Edits to an antibody Fv against an archaeal DUF3227 protein

The target, a DUF3227 domain-containing protein from unclassified Candidatus Bathyarchaeota, possibly one domain of it: MFIQKSFEVGMVTQKMETFKKALIEAVDEGLLMLGENGRDVVYFRLKQSYALQKEDISGHPEIFVECLRSIFGSGAEVIERAVIKCLYSKLGIEFNAKKGFGFLEYLKEARKAFEEKAN

The starting antibody Fv: VH: QVQLVQSGAEVKKPGASVKVSCRASGYTFTSYRTHWVRQAPGQGLEWMGWSSRSNGKTNYTQKFQGRVTLTTDTSINTAYMELSRLRPDDTAVYYCARENEDPLFGYVFGPWGQGTLVTVSS VL: QSVLTQPPSASGSPGQSVTISCTGTSNFGESILYVSWYQHHPGKAPKLMIYEGDKLASGVPDRFSGSKSGNTASLTVSGLQAEDEADYYCNSYAGGGKIVFGGGTKLTVL

Structure prediction before any mutation:
């Protein structure tokens, strides 16, 4: 299977839009483990310290993870896992924990699995 | 056709400011961030910063903090980079580039503007 | 401050393979895993070769490939051809909402 140009529109672009929407929803739901006020503090920090709006998180997951880790240190892992599990569920793909995988590795795997999935 | 067209070359004295324009066509300007990258003679590519899809939020490398202003005018699909307190080592070709949203992470740029040469000399 | 270090030059004969490294300082975190690689001929816009660390850009020959190990990303050009002579830059998220390019590598085809 050839990967097409990253700039092309069409079916691949629509699948990527669906993926990014699911990721934003999973972030929002995962952050609710902190309560609404805790979630809003994370969004505020992203905007103030990283110039990243809530709706832009899906294109910059590395900034999101950096922000979480700056606030919660090692506790960020719990939130990251909640987000990833929620994302996998929304995409209809099976989550299996893997040794050495962090947030970005799970996200890359989820994208690959979702792109291979039949509509 | 998707393209970015930049304003023409500028010659400036040290201490002056320059404002480079970058007009977008062929795509929905407000759906994409615009980045600025420069290349001094004999040097590599240097990322300067980005402006948000609509006027408001920007980010830029610490090197340019306090000297660079990145703005947009969405009514004419144009991004601007203004660099103040120019020094001779700001002599460079300045590019605008659209950030592509297809990648999940990492940064992919295209199209690029044709470049604007800014020369700063006494 | 975050820096991507590339060798200033690399060379190979036609048909050989050449690998260009891109090593991040320790403060990059996980973002070094997924660099983009650009080919740049002076006077033209940079051309995307590899993105997300290992994905081939559209229209780029599959003799170009990307990989990573630890805090080092690599671009490999196999079956080297004369038109591959160019400058090559890696690019990565550098923390704090900022981006950085590597210093560039001049690839010479002997």
């Amino acid at each position: 299977m050839f990967i097409q140009k990253s700039f092309e529109v069409g079916m691949v672009t629509q699948k990527m839009e669906t993926f990014k929407k699911a990721l934003i929803e999973a972030v929002d739901e995962g952050l609710l483990m902190l309560g609404e006020n805790g979630r809003d503090v994370v969004y505020f920090r992203l905007k103030q310290s990283y110039a990243l709006q809530k709706e832009d998180i899906s294109g910059h997951p590395e900034i999101f993870v950096e922000c979480l880790r700056s606030i919660f240190g090692s506790g960020a892992e719990v939130i990251e896992r909640a987000v990833i599990k929620c994302l996998y569920s929304k995409l209809g793909i099976e989550f299996n924990a893997k040794k050495g995988f962090g947030f970005l590795e799970y996200l890359k795997e989820a994208r690959k699995a979702f792109e291979e999935k039949a509509n | 056709q998707v393209q970015l067209v930049q304003s023409g070359a500028e010659v400036k004295k040290p201490g002056a400011s320059v404002k480079v324009s970058c007009r977008a066509s062929g795509y929905t300007f407000t759906s994409y961030r615009t980045h600025w990258v420069r290349q001094a003679p004999g040097q590599g590519l240097e990322w300067m910063g980005w402006s948000s899809r609509s006027n408001g939020k920007t980010n830029y490398t610490q090197k340019f903090q306090g000297r660079v202003t990145l703005t947009t005018d969405t009514s004419i699909n144009t991004a601007y980079m203004e660099l103040s307190r120019l020094r001779p080592d700001d002599t460079a070709v300045y590019y605008c580039a659209r950030e592509n949203e297809d990648p999940l992470f990492g940064y992919v740029f295209g199209p690029w503007g044709q470049g604007t040469l800014v020369t700063v000399s006494s | 401050q975050s820096v991507l270090t590339q060798p200033p030059s690399a060379s190979g004969s036609p048909g050989q393979s050449v690998t260009i490294s891109c090593t991040g300082t320790s403060n990059f975190g996980e973002s070094i895993l997924y660099v983009s690689w650009y080919q740049h001929h002076p006077g033209k816009a940079p051309k995307l070769m590899i993105y997300e660390g290992d994905k081939l850009a559209s229209g780029v020959p599959d003799r170009f490939s990307g990989s990573k190990s630890g805090n080092t990303a690599s671009l490999t050009v196999s079956g080297l051809q004369a038109e591959d002579e160019a400058d090559y830059y890696c690019n990565s998220y550098a923390g704090g909402g900022k981006i950085v390019f590597g210093g560039g590598t001049k690839l010479t085809v002997l």

The site is mostly helical, with hydrophobic residues such as F19 and L107 among charged ones such as D56, E62, E66, K108 and R111. CDR-H3 sits at the center of the interface. Antibody residues are marked HC (heavy chain) or LC (light chain) and numbered sequentially along each chain; unmarked residues are the target's. All structures and binding effects here are computed, not measured.

Round 1 tests HC F105L/G110M. HC F105 packs against P61 and K108, while HC G110 has no steady contact. In silico, the pair looks like a downgrade. HC L105 keeps P61 but trades K108 for E62, and HC M110 reaches E8 and V9. Nearby, HC L104 loses L107 and HC Y107 loses its hydrogen bond to H60. These central losses may outweigh the gains at the edge.

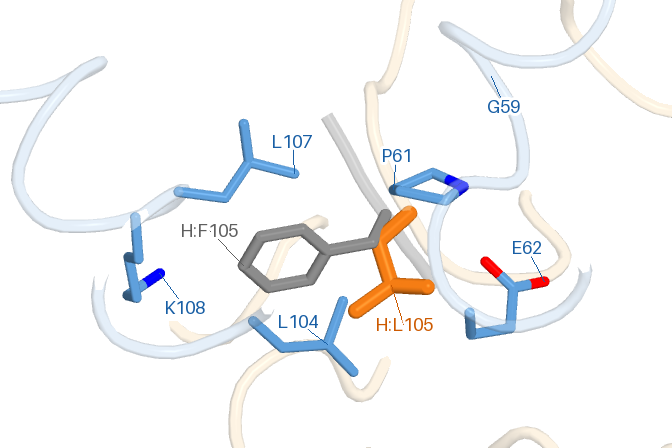
HC F105L near target P61, E62 and K108, with the old side chain gray, the new one orange and target residues blue. The close-ups each come from a single predicted structure, whose polar contacts are dashed; the text follows the consensus of the predictions, so the two can differ.

Round 2 tests LC S31L, at a CDR-L1 serine with no steady contact. In simulations of the complex, the variant is predicted to bind more favorably than the starting design, and it becomes the current lead. The leucine only grazes E62 and target L104, but HC F105 gains packing on L107. Better hydrophobic packing plausibly offsets the loss of a salt bridge between LC D54 and K108.

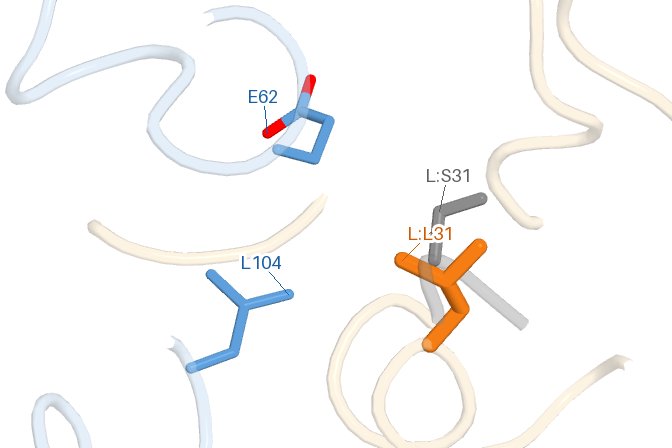
LC S31L with target E62 and L104.

Round 3 tests HC L104F, enlarging a CDR-H3 leucine that rests on F19, L107 and R111. The swap is predicted to leave a weaker binder than the current lead. The ring keeps those partners and adds K20, L23 and S58, and the LC D54 salt bridge returns. The contacts do not explain the decline, though a rigid ring may fit this patch less comfortably than leucine.

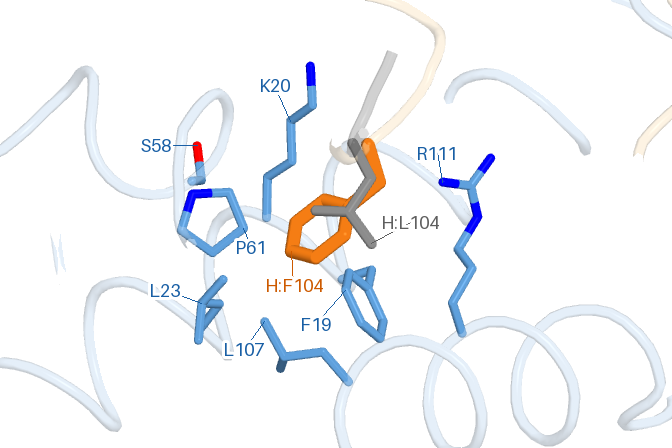
HC L104F among target F19, K20, L23, S58, L107 and R111.

Round 4 combines HC N100G with LC L33I. The asparagine hydrogen-bonds to the backbone of F7, and the leucine packs on target L104 and K108. Computationally, this looks like a step down. The glycine makes no steady contact, while the isoleucine trades target L104 for E105 and adds a backbone hydrogen bond to K108. A looser CDR-H3 or the lost hydrophobic contact could be responsible.

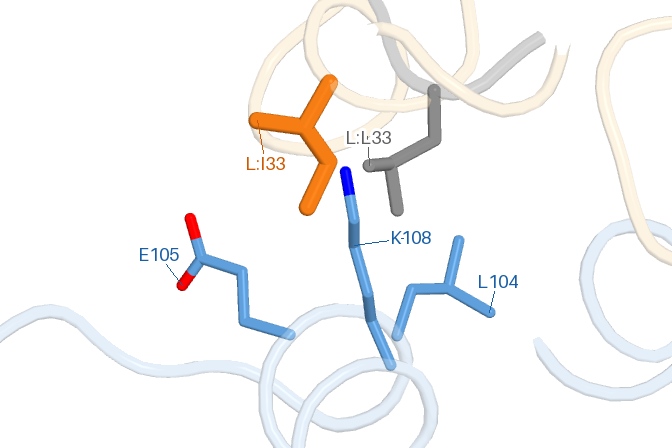
LC L33I with target L104, E105 and K108.

Round 5 combines HC F109G with LC G96E. The phenylalanine brushes E8, and the CDR-L3 glycine hydrogen-bonds through its backbone to E66. The variant is modelled to bind far less favorably than the current lead. It has no reliable placement on the target, so new contacts cannot be assigned. A glutamate beside E66 could be repelled, and removing the ring could undermine the base of CDR-H3.

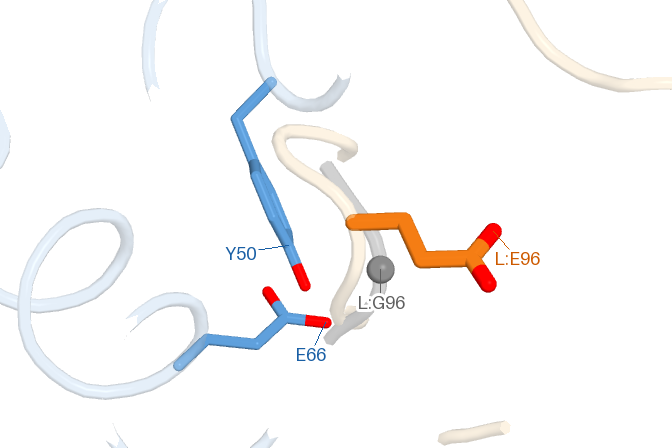
LC G96E with target Y50 and E66.

Round 6 tests HC E99N/N100S/G110D. HC E99 hydrogen-bonds to H60 and HC N100 to the F7 backbone, while HC G110 lies lightly against F7 and E8. These edits are expected to give a much weaker binder. HC N99 only skims H60, the other two make no steady contact, and HC F105 comes off K108. Losing both hydrogen bonds at the start of CDR-H3 is a plausible cause.

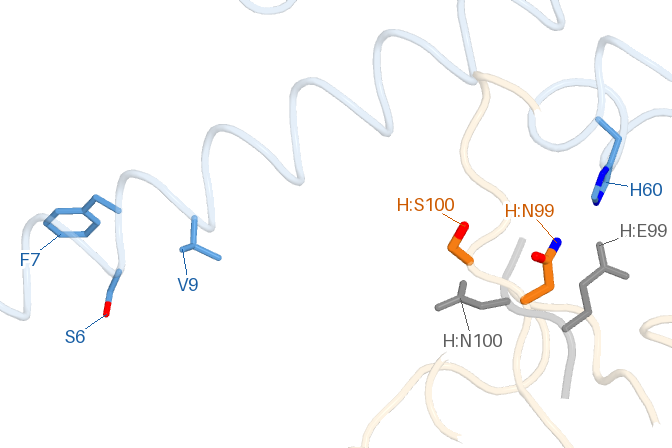
HC E99N/N100S with target F7, V9 and H60.

Round 7 tests LC Y51R/K55L. The framework tyrosine packs on V9, and the CDR-L2 lysine sits near the like charge of R111. Checked in silico, the pair appears to be a downgrade. LC L55 removes one positive charge near R111, but LC R51 introduces another and gives up V9. That exchange may cost more than is recovered by the salt bridges gained from LC D54 to K108 and LC K68 to E105.

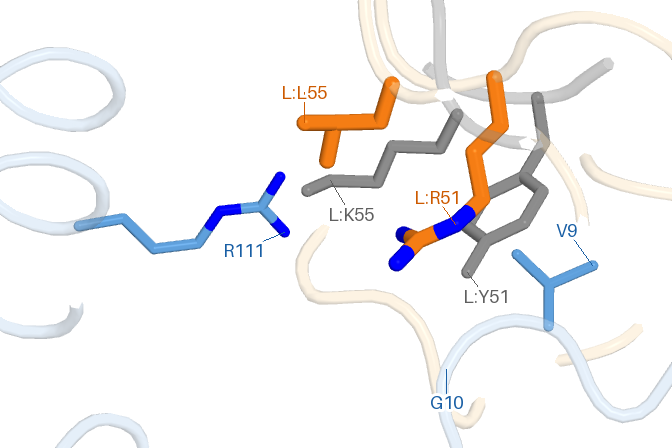
LC Y51R/K55L with target V9, G10 and R111.

Round 8 tests LC E52S, replacing a CDR-L2 glutamate that forms a salt bridge with R111. In simulation, the variant's predicted binding is far less favorable than that of the current lead. The serine has a backbone hydrogen bond to K108, and HC D102 picks up a salt bridge to R111, evidently without compensating. This single edit suggests that negative charge matters here, facing the basic K108 and R111.

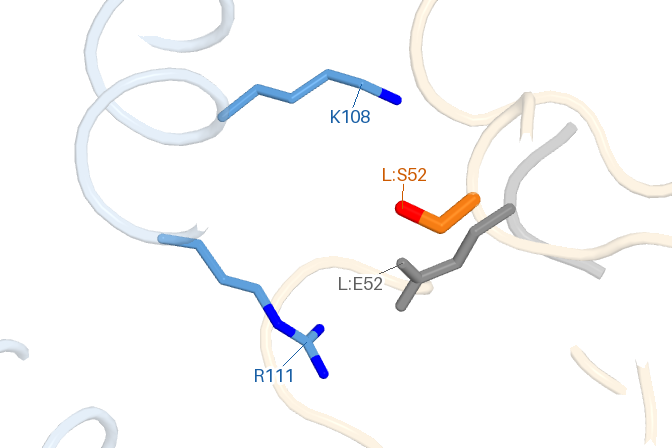
LC E52S with target K108 and R111.

Round 9 combines HC L104Y with LC E30H/A57P. HC L104 packs on F19, L107 and R111; LC E30 packs on G102 and target L104 and hydrogen-bonds to their backbone; LC A57 grazes E8. The swaps are predicted to weaken binding. The pose shifts, and the tyrosine leaves the leucine's patch for V9 and the G10 backbone. The histidine bonds to E105, while the proline stays peripheral. As in round 3, a ring may suit HC 104 poorly, although the other edits could contribute.

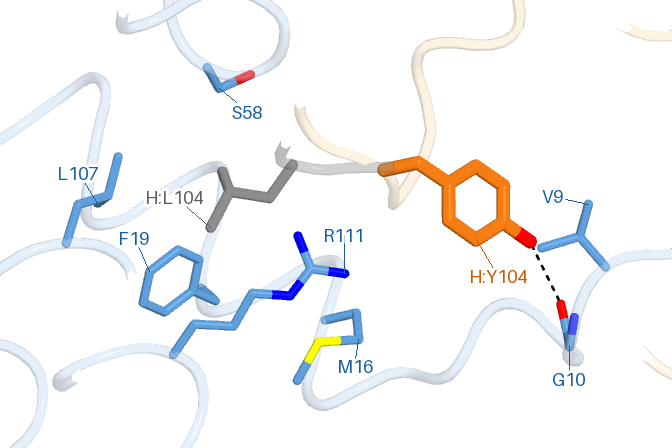
HC L104Y with target V9, G10, F19, L107 and R111.

Round 10 combines HC P103A with LC G96R. The proline lightly touches V9 and K20, and the glycine has its backbone bond to E66. In silico this looks like an upgrade, and it becomes the current lead. The alanine skims K20 and the arginine keeps the backbone bond. The pose shifts: HC R33 gains a salt bridge to D56, HC G106 bonds backbone to backbone with G59, and HC F105 moves from L107 and K108 to E62, while HC E99 loses its bond to H60. Removing proline may let CDR-H3 settle differently. Positive charge near E66 may also help, consistent with round 5, although the arginine shows no salt bridge.

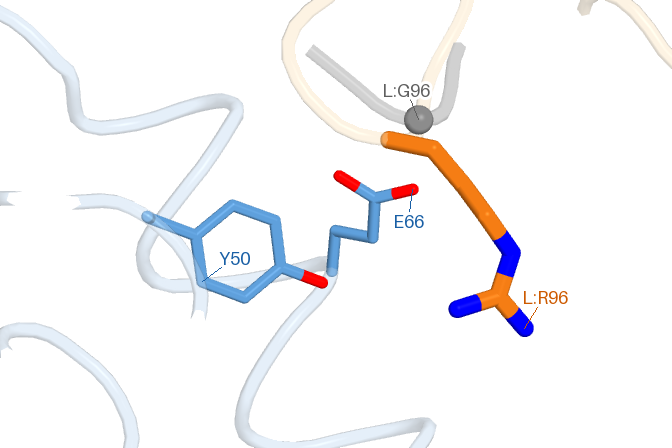
LC G96R with target Y50 and E66.

Round 11 combines HC E101D with LC G29V/G53N, none of whose original residues has a steady contact in the current lead. The simulated complex is less favorable than that of the lead. The aspartate grazes M16 and K20, and the LC replacements still do not engage the target. HC E99 regains H60, but LC E30 loses its salt bridge to R69 and its packing on G102. The cost is probably indirect, perhaps because replacing glycines alters loop shape.

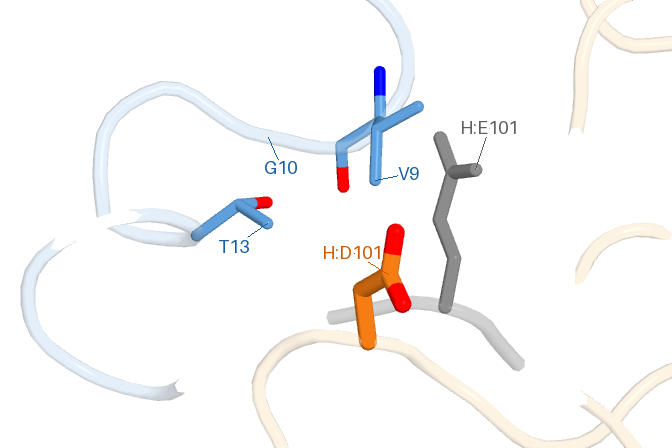
HC E101D with target V9, G10 and T13.

Round 12 combines HC R33F/K57N with LC I32S. The CDR-H1 arginine forms a salt bridge with D56 and hydrogen-bonds to H60 and the A51 backbone. The CDR-H2 lysine packs on A51 and bonds to the Q48 backbone, while the isoleucine has no steady contact. The swaps are predicted to give a stronger binder, which becomes the current lead. HC F33 packs on L52, D56 and H60, and HC E99 again bonds to H60. HC N57 merely brushes A51 and Q53, and LC S32 stays clear. Aromatic packing may serve this spot better than polar bonds that compete with water, but the ring's share is not isolated.

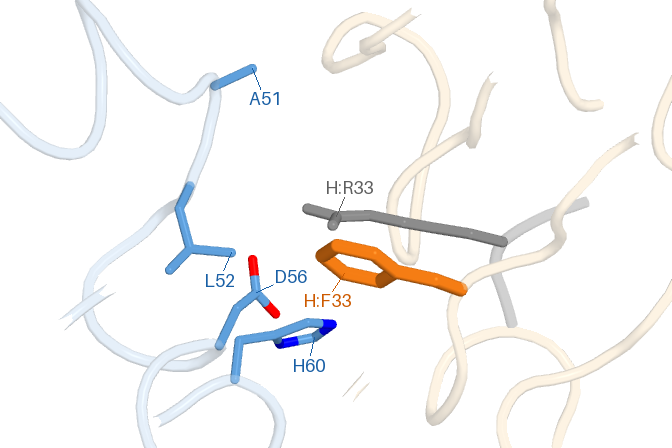
HC R33F with target A51, L52, D56 and H60.

Round 13 tests HC S52N, at a CDR-H2 serine without a steady contact. In silico, it looks like a wash and is not kept. The asparagine just reaches Q53 and D56 without a hydrogen bond, probably too little to matter.

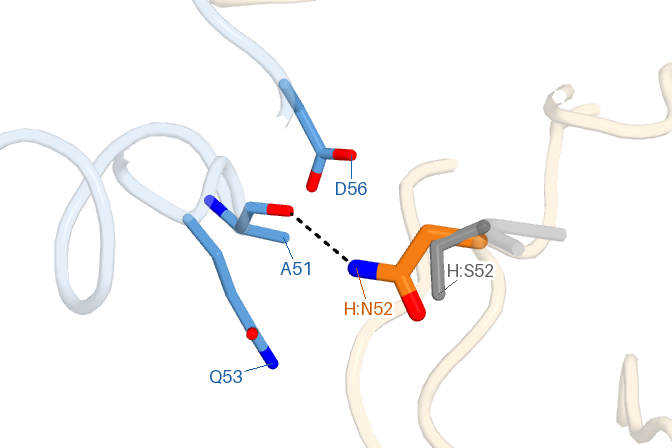
HC S52N with target A51, Q53 and D56.

Round 14 combines HC N57H/G106K with LC E52W. The asparagine brushes A51 and Q53, the glycine's backbone bonds to G59 and E62, and the glutamate's backbone bonds to K108. The variant is computed to bind far less favorably than the current lead. The histidine packs on K47 and bonds to Q53, and the tryptophan lies against K108 and R111. The lysine packs on H60 but loses both backbone bonds, and HC L104 comes off K108 and R111. A side chain at HC 106 may block the loop's close approach, and removing the LC 52 charge echoes round 8.

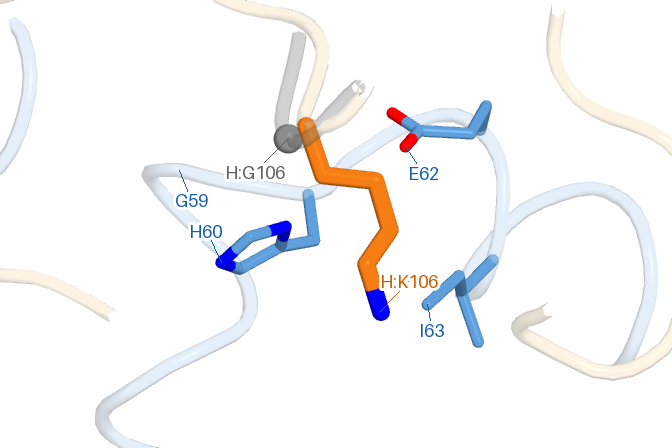
HC G106K with target G59, H60, E62 and I63.

Round 15 combines HC Y107S with LC Y34I/K55R. HC Y107 packs on E62. LC Y34 packs on E105 and K108 and hydrogen-bonds to E105, while LC K55 pairs with E115 near R111. The swaps are expected to leave a roughly equal binder, so the lead stands. The serine only skims E62, the isoleucine packs on E62 instead of its former partners, and the arginine keeps E115 while packing on R111. Either the tyrosines are replaceable or gains and losses cancel.

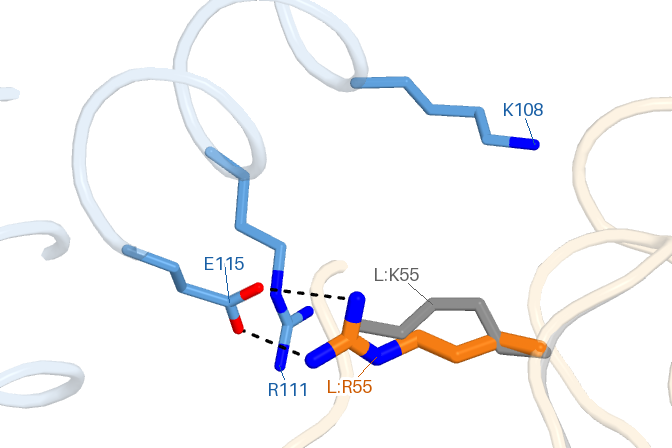
LC K55R with target K108, R111 and E115.

The best design is the round 12 lead, carrying HC R33F/K57N/P103A and LC S31L/I32S/G96R. It has a confidently modelled interface and is predicted to bind far better than the start.

Its sequence: VH: QVQLVQSGAEVKKPGASVKVSCRASGYTFTSYFTHWVRQAPGQGLEWMGWSSRSNGNTNYTQKFQGRVTLTTDTSINTAYMELSRLRPDDTAVYYCARENEDALFGYVFGPWGQGTLVTVSS VL: QSVLTQPPSASGSPGQSVTISCTGTSNFGELSLYVSWYQHHPGKAPKLMIYEGDKLASGVPDRFSGSKSGNTASLTVSGLQAEDEADYYCNSYAGRGKIVFGGGTKLTVL

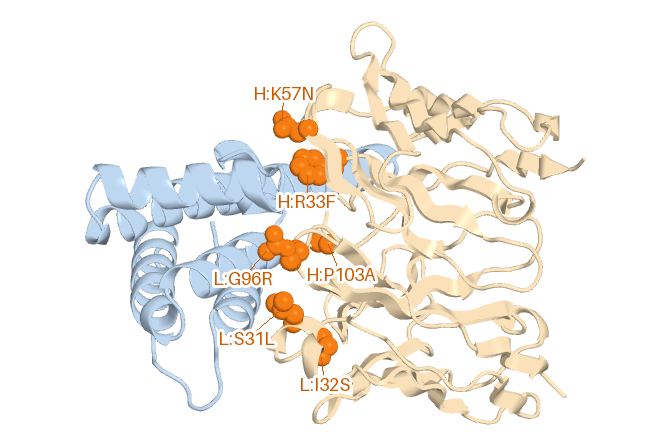
The final complex, with the target pale blue, the binder pale orange and side chains that differ from the start as orange spheres.

The predictions favor a hydrophobic CDR-H3 tip, with leucine at HC 104 against F19 and L107 and phenylalanine at HC 105 against P61. Glycine at HC 106 lets the backbone bond to G59 and E62, while glutamate at HC 99 and an aromatic ring at HC 33 meet H60. On the light chain, they favor glutamate at LC 52 facing K108 and R111, leucine at LC 31, and arginine over glutamate at LC 96 near E66. HC R53 on D56 and LC Y93 on I63 and E66 also carry the modelled interface, but were never varied.

Single edits argue against a ring at HC 104 and against losing the LC 52 charge. Combined edits, which are less conclusive, argue against bulk at HC 106, positive charge at LC 51, and removing the HC N100 or HC F109 side chains. Added contacts alone do not reliably improve predicted binding; the favored designs preserve the close fit of CDR-H3 and complement the charges around it.